# Side-chain choices in a minibinder against a NifX family protein

How does a helix grip a surface made largely of loops and strands, where hydrophobic side chains sit among charged ones and exposed backbone groups? Covering the greasy parts is favorable, but any polar group that loses its water needs a new partner. That was the problem for an 85-residue minibinder directed at a bacterial putative Fe-Mo cluster-binding NifX family protein.

Target sequence: MKIAIPAEEKSMDSNINESFGRTPYILLYNTITKESEFLDNSAVVAQGGAGVRVAQVVADNGIKALITLRCGENAEKALNSAEVLIYKGINETVKRNIEKFIAEELYLLDEFHEGFHGH

Starting binder: LSLEERIRLVSEAFFELRKVEASLMRKRSEVKNPDELARKLKQALADGKATLEDVRDEKLTEAQFQARLAHVQRQVGEVRALAAQ

This is the structural model for those sequences.
Amino acid sequence: MKIAIPAEEKSMDSNINESFGRTPYILLYNTITKESEFLDNSAVVAQGGAGVRVAQVVADNGIKALITLRCGENAEKALNSAEVLIYKGINETVKRNIEKFIAEELYLLDEFHEGFHGH
Amino acid sequence: LSLEERIRLVSEAFFELRKVEASLMRKRSEVKNPDELARKLKQALADGKATLEDVRDEKLTEAQFQARLAHVQRQVGEVRALAAQ
């Protein structure tokens, strides 16, 4: 299946980005073919409402699962409408998160309001 | 079946369980028997993960693999039926 992971840099050795909606790069990874592609997200992030725009980009690329540390409410709604499952990532490399996902060691993200909306 | 094909088949079944789990998390009040569905999901996810681990460790004969896969696939059908009531 195709998965998406926010990345700090164009490398699988870079860390997962903390902010799905503000990530400079998104890794698209096919867990079966092992093909990878980095999308440059910096231009999209410059606009307000970036989380929803990133969610649409993820859905348009045939992504079935997103791995992220945090996800905003509006992005979550967009991802659910596109039937994209949201997994809680670990604060480690993109490569490590892929390994954990493939091993079924990650769980669904269940908190969408904390941190960003508590203000 | 090759190791990769075995992993693919089990992983596909596991992902179907995750879809039902996500639906239950969002829409628990729309499920007729949510506690029963939650129990079946928990068992199915545990069985699916154990099967994936045994496949990756190359512990299963072809006959054992087919029996384990069929078991997880039956559990997918059960949780989908409970979710659709």
């Amino acid at each position: 299946m195709k998965i998406a992971i926010p990345a700090e840099e164009k490398s699988m050795d870079s860390n997962i980005n903390e902010s799905f909606g503000r990530t400079p790069y998104i890794l698209l990874y096919n867990t079966i073919t092992k093909e990878s592609e980095f999308l440059d997200n910096s231009a999209v992030v410059a606009q307000g409402g970036a989380g929803v725009r990133v969610a649409q980009v993820v859905a348009d690329n045939g992504i079935k699962a997103l791995i992220t540390l945090r996800c905003g409410e509006n992005a979550e709604k967009a991802l659910n409408s596109a039937e994209v499952l949201i997994y809680k990532g670990i604060n480690e490399t993109v490569k490590r998160n892929i390994e954990k996902f493939i091993a079924e060691e990650l769980y669904l993200l269940d908190e969408f309001h904390e941190g960003f909306h508590g203000h | 079946l090759s190791l990769e094909e075995r992993i693919r088949l089990v992983s596909e079944a596991f992902f179907e369980l995750r879809k039902v789990e996500a639906s239950l998390m969002r829409k628990r009040s729309e499920v007729k028997n949510p506690d029963e569905l939650a129990r079946k999901l928990k068992q199915a996810l545990a069985d699916g993960k154990a099967t994936l681990e045994d496949v990756r460790d190359e512990k299963l004969t072809e006959a054992q693999f087919q029996a384990r896969l069929a078991h997880v696939q039956r559990q997918v059908g059960e949780v989908r039926a409970l979710a659709a009531q």

All structures here were predicted by computer, and all outcomes were calculated from their interfaces, not measured. Each step was compared with the incumbent, the best design up to that point.

## Step 1: Arg18 to Leu

Changing Arg18 to Leu in the binder's first helix was predicted to diminish binding sharply. The arginine had hydrogen-bonded to the backbone of target Leu106, which a leucine side chain cannot do. The variant could not be placed reliably on the target, so that lost bond is only a plausible cause.

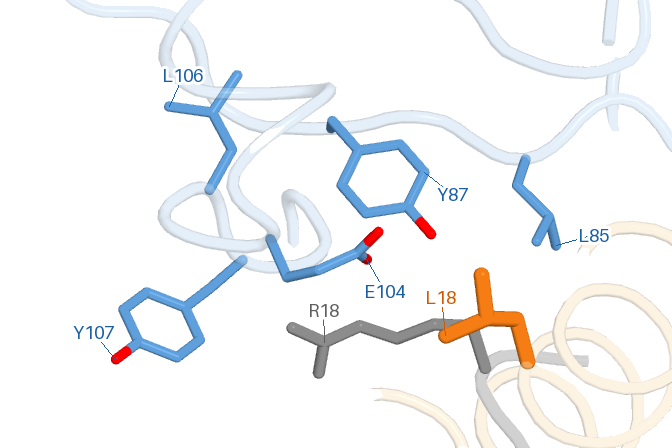
Binder Arg18 (gray) to Leu (orange), with target Leu85, Tyr87, Glu104, Leu106 and Tyr107 in blue. Only one of the repeated predictions is pictured each time, with dashes for its possible hydrogen bonds; only those that persist from model to model count as bonds in the text.

## Step 2: Arg18 to Ile

Mutating Arg18 to Ile also greatly diminished predicted binding. Isoleucine rested against target Leu85 and Leu108 but offered nothing to the Leu106 backbone. Hydrophobic contact apparently could not replace the reach and polar tip of arginine, and the starting design remained the incumbent.

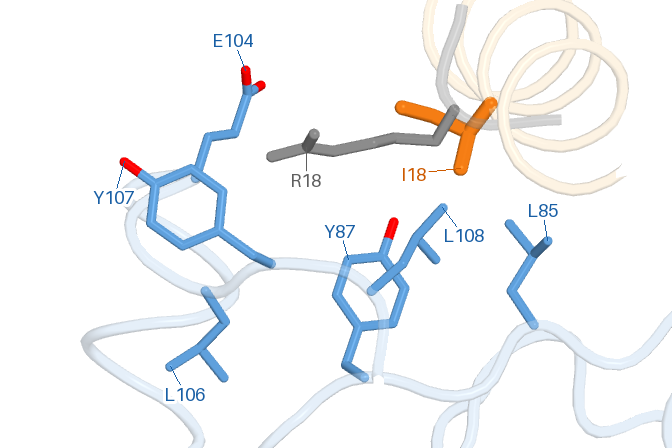
Arg18 to Ile, shown with target residues including Leu85, Leu106 and Leu108.

## Step 3: Phe14 to Ile

Replacing Phe14 with Ile, one turn earlier in the same helix, was predicted to boost binding, and this variant became the incumbent. Both side chains lay against target Glu104, but binder Arg56 now also touched target Ile102. Perhaps the smaller residue let the neighboring part of the binder settle closer.

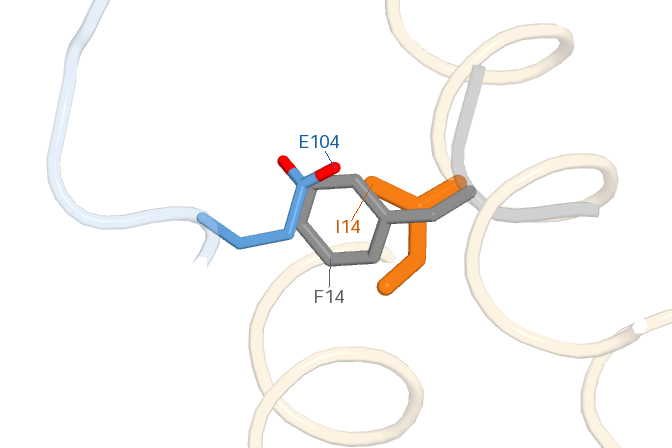
Phe14 to Ile beside target Glu104.

## Step 4: Arg18 to Ala

Trimming Arg18 to Ala diminished modelled binding. In this incumbent's structure, the arginine only grazed target Leu85, Tyr87, Glu104 and Leu106 through Leu108. Alanine kept faint contact with Leu85, Tyr87 and Leu108 alone, suggesting that a long side chain reaching the loop mattered even without a clear hydrogen bond.

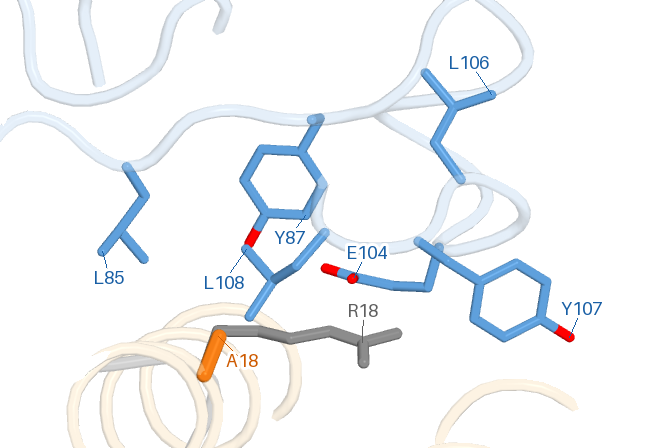
Arg18 to Ala amid target Leu85, Tyr87, Glu104, Leu106, Tyr107 and Leu108.

## Step 5: Ile14 to Tyr

The mutation of Ile14 to Tyr was expected to diminish binding. Tyrosine leaned on target Glu104 as isoleucine had, and its hydroxyl gained no hydrogen bond. Taken with the original phenylalanine, this suggested that an aromatic ring fitted here less well than a compact aliphatic group.

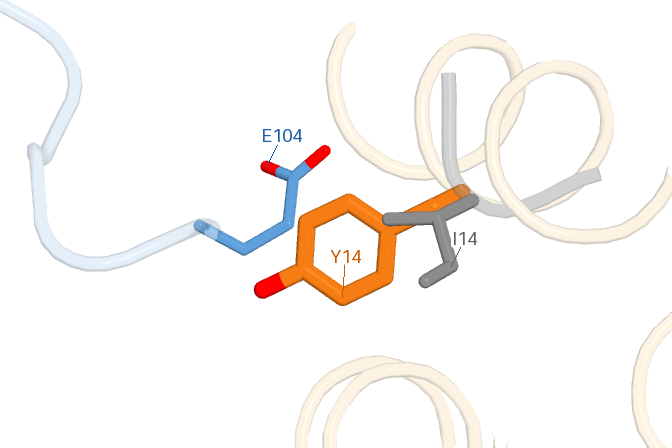
Ile14 to Tyr next to target Glu104.

## Step 6: Ala22 to Trp

Enlarging Ala22 to Trp in the first helix left predicted binding about the same, so alanine stayed. Where alanine had just brushed target Leu85 and Leu108, tryptophan covered both, reached Glu76 and Phe112, and hydrogen-bonded to Asn80. However, binder Arg26 lost its own contact with Asn80, which may have offset part of the gain.

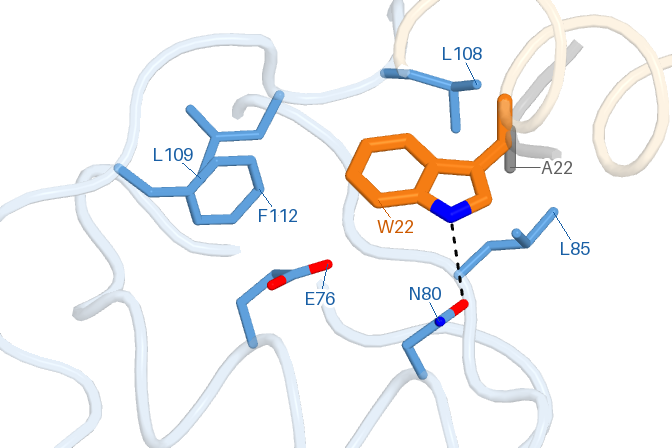
Ala22 to Trp among target Glu76, Asn80, Leu85, Leu108, Leu109 and Phe112.

## Step 7: Lys19 to Glu

Switching Lys19 to Glu, also in the first helix, made little difference to computed binding and was not kept. Either residue lay against target Leu85. Tolerance of a charge reversal suggests that the contact relied on the methylene groups that both side chains share.

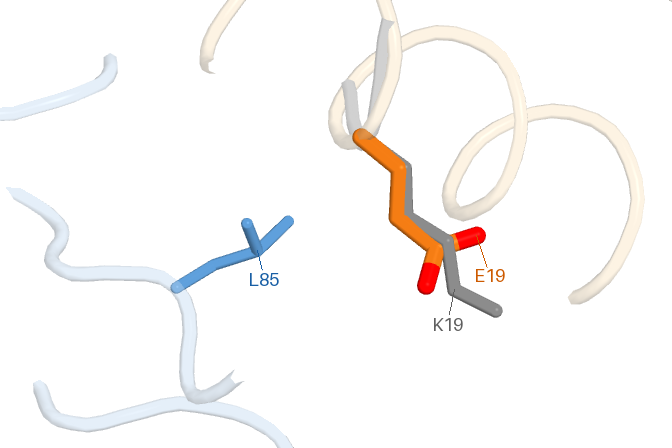
Lys19 to Glu alongside target Leu85.

## Step 8: Ala22 to Val

With Ala22 changed to Val, binding was predicted to diminish steeply. Valine firmed up alanine's slight contacts with target Leu85 and Leu108, and binder Arg26 gained a salt bridge to target Glu76, so the contacts do not explain the loss. Nor does size alone, since tryptophan was tolerated. Branching right beside the backbone may have been awkward at this particular helical position.

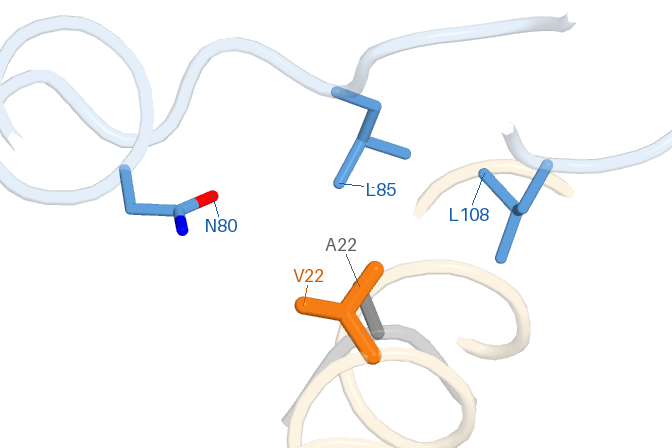
Ala22 to Val near target Asn80, Leu85 and Leu108.

## Step 9: Phe15 to Asn

Exchanging Phe15 for Asn in the first helix diminished predicted binding. The ring had spanned target Met1, Lys64 and Leu85, whereas asparagine held only Met1. Binder Arg18 picked up a contact with target Tyr87, but this seemingly did not make up for leaving a short polar group over a largely nonpolar surface.

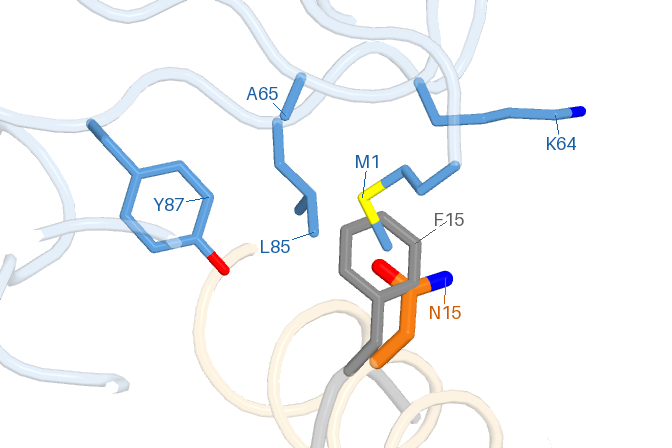
Phe15 to Asn with target Met1, Lys64, Ala65, Leu85 and Tyr87.

## Step 10: Leu52 to Pro

In the binder's second helix, Leu52 to Pro was predicted to diminish binding severely. Leucine had made only glancing contact with target Ile102 and Glu104, and the proline variant had no dependable bound arrangement. Proline lacks the backbone NH that a helix uses for hydrogen bonding, so a disturbed helix is a likelier cause than the loss of those light contacts.

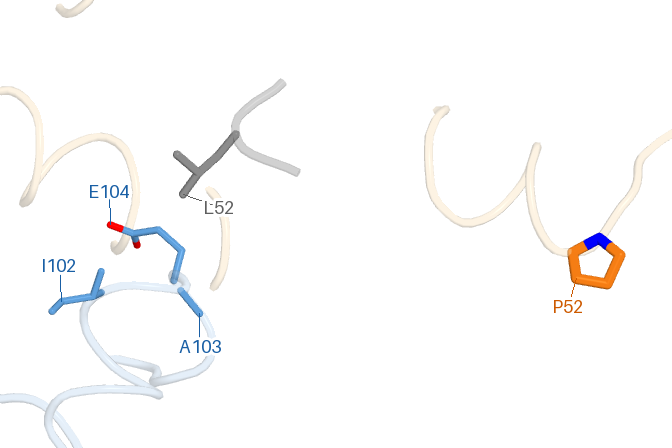
Leu52 to Pro, overlaid on the incumbent's pose, near target Ile102, Ala103 and Glu104.

## Step 11: Lys32 to Arg

Modelled binding hardly moved when Lys32, in a binder loop, was changed to Arg. Neither residue engaged the target consistently, and the positive charge was preserved, so there was little reason for a difference. The incumbent kept its lysine.

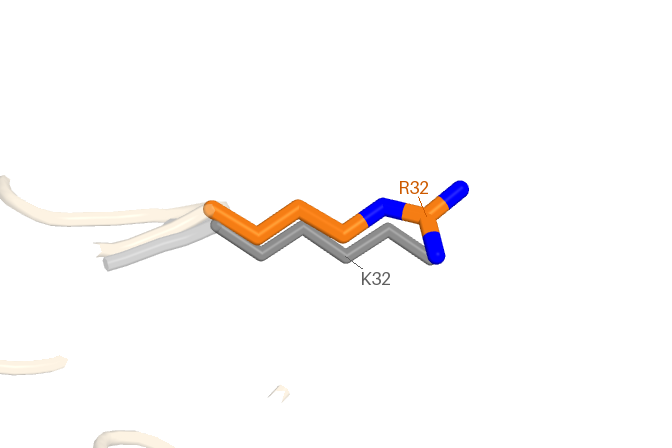
Lys32 to Arg, with no target residue near enough to draw.

## Step 12: Phe15 to Ala

Cutting Phe15 to Ala was computed to diminish binding greatly. Alanine lost target Lys64 and only skimmed Met1 and Leu85, although binder Arg18 now pressed against Leu85. Alanine is nonpolar yet fared worse than asparagine, which points to the ring's size and reach as the important properties.

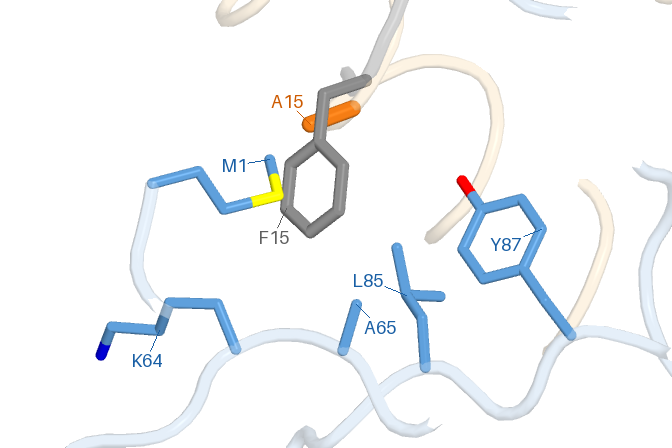
Phe15 to Ala facing target Met1, Lys64, Ala65, Leu85 and Tyr87.

## Step 13: Ile14 to Arg

Changing Ile14 to Arg diminished expected binding. Arginine preserved isoleucine's contact with target Glu104 and added a salt bridge to it. Such a pair looks attractive, but stripping water from the charges and immobilizing a flexible side chain may have cost more than it returned.

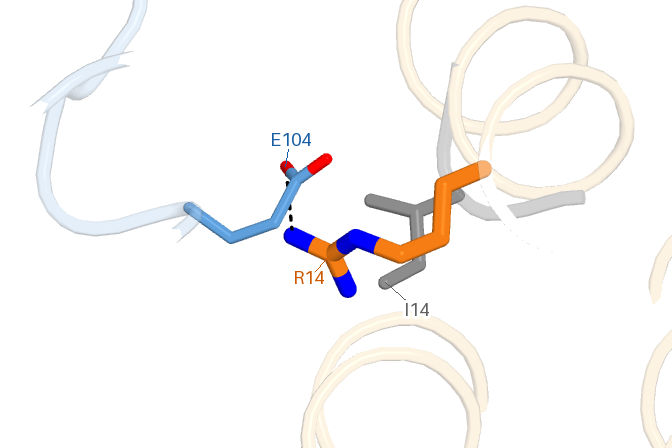
Ile14 to Arg opposite target Glu104.

## Step 14: Glu53 to Asp

Shortening Glu53 to Asp in the second helix was predicted to boost binding, and the mutation joined Ile14 in the incumbent. Neither acid made a persistent contact with the target. Any benefit was presumably indirect, and the contacts leave it unexplained.

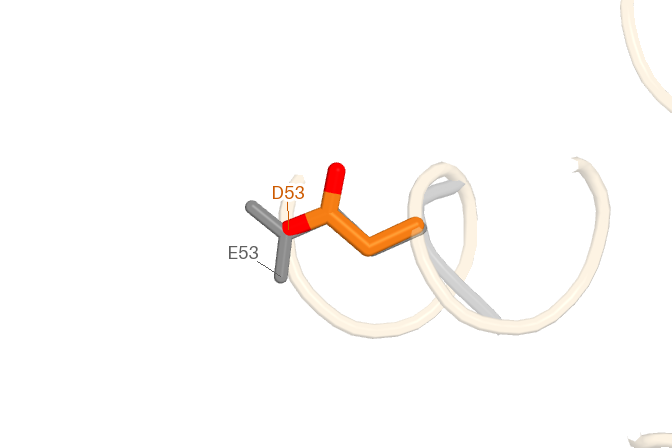
Glu53 to Asp, with no target residue within drawing distance.

## Step 15: Ile14 to Lys

Mutating Ile14 to Lys was predicted to diminish binding heavily. Lysine kept the contact with target Glu104 and formed a salt bridge to it. Binder Arg18 also paired with Glu104, while binder Lys19 gained a salt bridge to target Glu83 and contact with Leu85.

Meanwhile, binder Leu52 lost its contact with Glu104. The new ion pairs may have come at the expense of a close fit, and as with arginine, complementing the target's charge from position 14 did not pay.

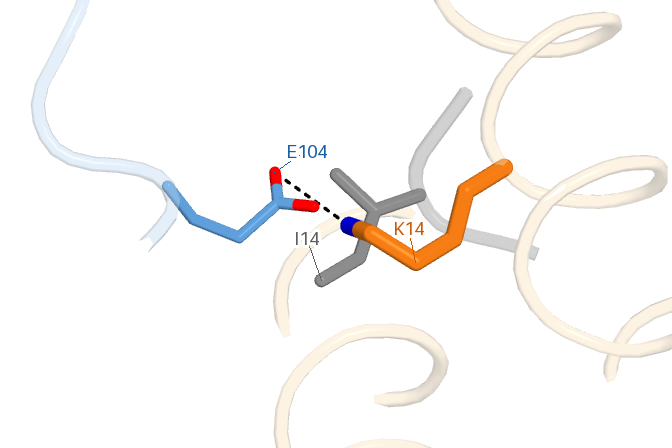
Ile14 to Lys by target Glu104.

## Step 16: Leu52 to His

Replacing Leu52 with His boosted predicted binding, and it was carried forward with Ile14 and Asp53. Leucine had rested on target Glu104. Histidine retained that contact, added Ala103 and hydrogen-bonded to the backbone of Ile102, while binder Arg8 gained contact with target Ile32. Imidazole probably suited this spot because it offers both a flat face for packing and a nitrogen that can pair with exposed backbone at the end of a target helix.

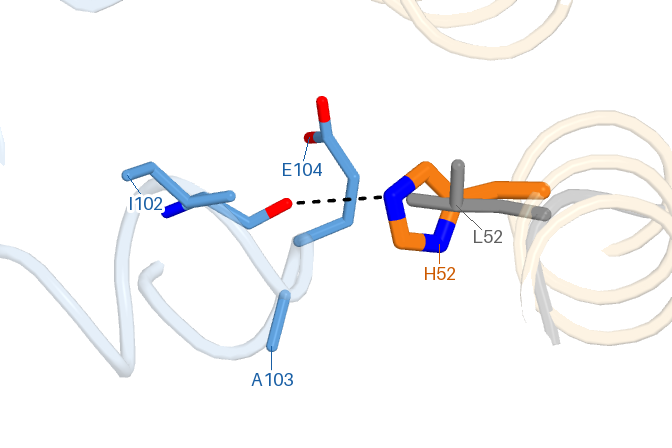
Leu52 to His beside target Ile102, Ala103 and Glu104.

## Step 17: Arg26 to Lys

Swapping Arg26 to Lys in the first helix left computed binding essentially unchanged, and arginine was retained. Both lay against target Asn80, so this contact did not appear to need the guanidinium group.

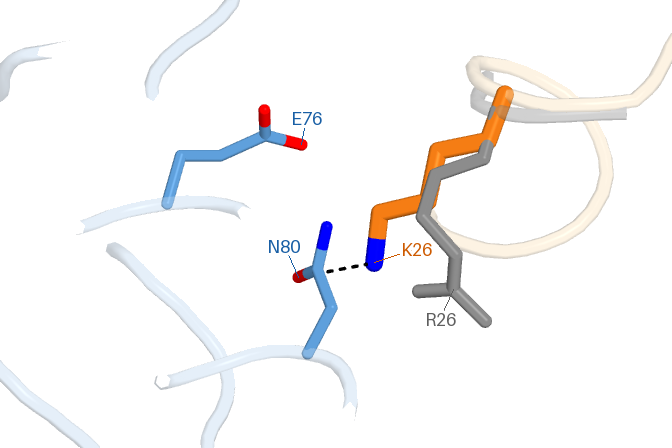
Arg26 to Lys with target Glu76 and Asn80.

## The resulting design: Phe14 to Ile, Leu52 to His and Glu53 to Asp

Together, these mutations gave the best design of the series. They were predicted to boost binding greatly over the start, and the interface was modelled with confidence.

Final binder: LSLEERIRLVSEAIFELRKVEASLMRKRSEVKNPDELARKLKQALADGKATHDDVRDEKLTEAQFQARLAHVQRQVGEVRALAAQ

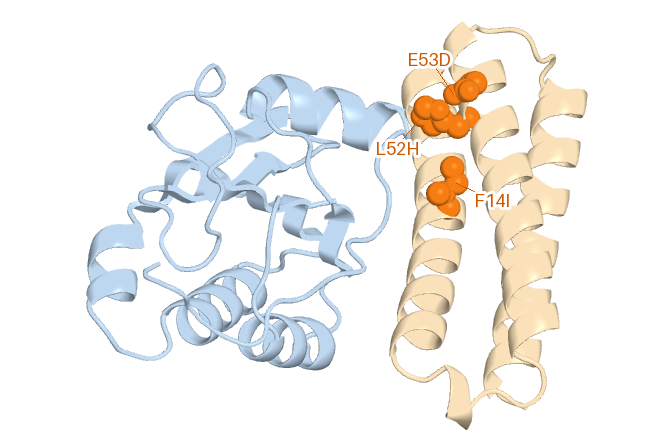
The final complex, with the target in pale blue, the binder in pale orange and the side chains changed from the start as orange spheres.

## What this target wants from a binder

The binder's first helix carried most of the modelled interface. There, the predictions favored a large hydrophobic ring at position 15, spanning target Met1, Lys64 and Leu85, and arginine at 18, long enough to hydrogen-bond to the target's Leu106 backbone. At position 14 they favored compact isoleucine, even though its target neighbor was the acidic Glu104. Binder Arg8 added contact with target Ile32, and binder Glu21 and Met25 with target Leu108, though none of these was varied.

The second helix addressed target Ile102 through Glu104. The predictions favored histidine at binder position 52, which combined packing with a backbone hydrogen bond, much as binder Lys49 did by bonding to the backbone of target Ala103 and lying on Glu104. They also preferred aspartate at 53, for no evident structural reason. Binder positions 19, 26 and 32 tolerated the replacements tried.

The predictions argued against aromatic or positively charged residues at 14, small ones at 15, aliphatic ones at 18, valine at 22 and proline at 52. Extra contacts and salt bridges were unreliable guides on their own, since several variants gained them while predicted binding stood still or fell.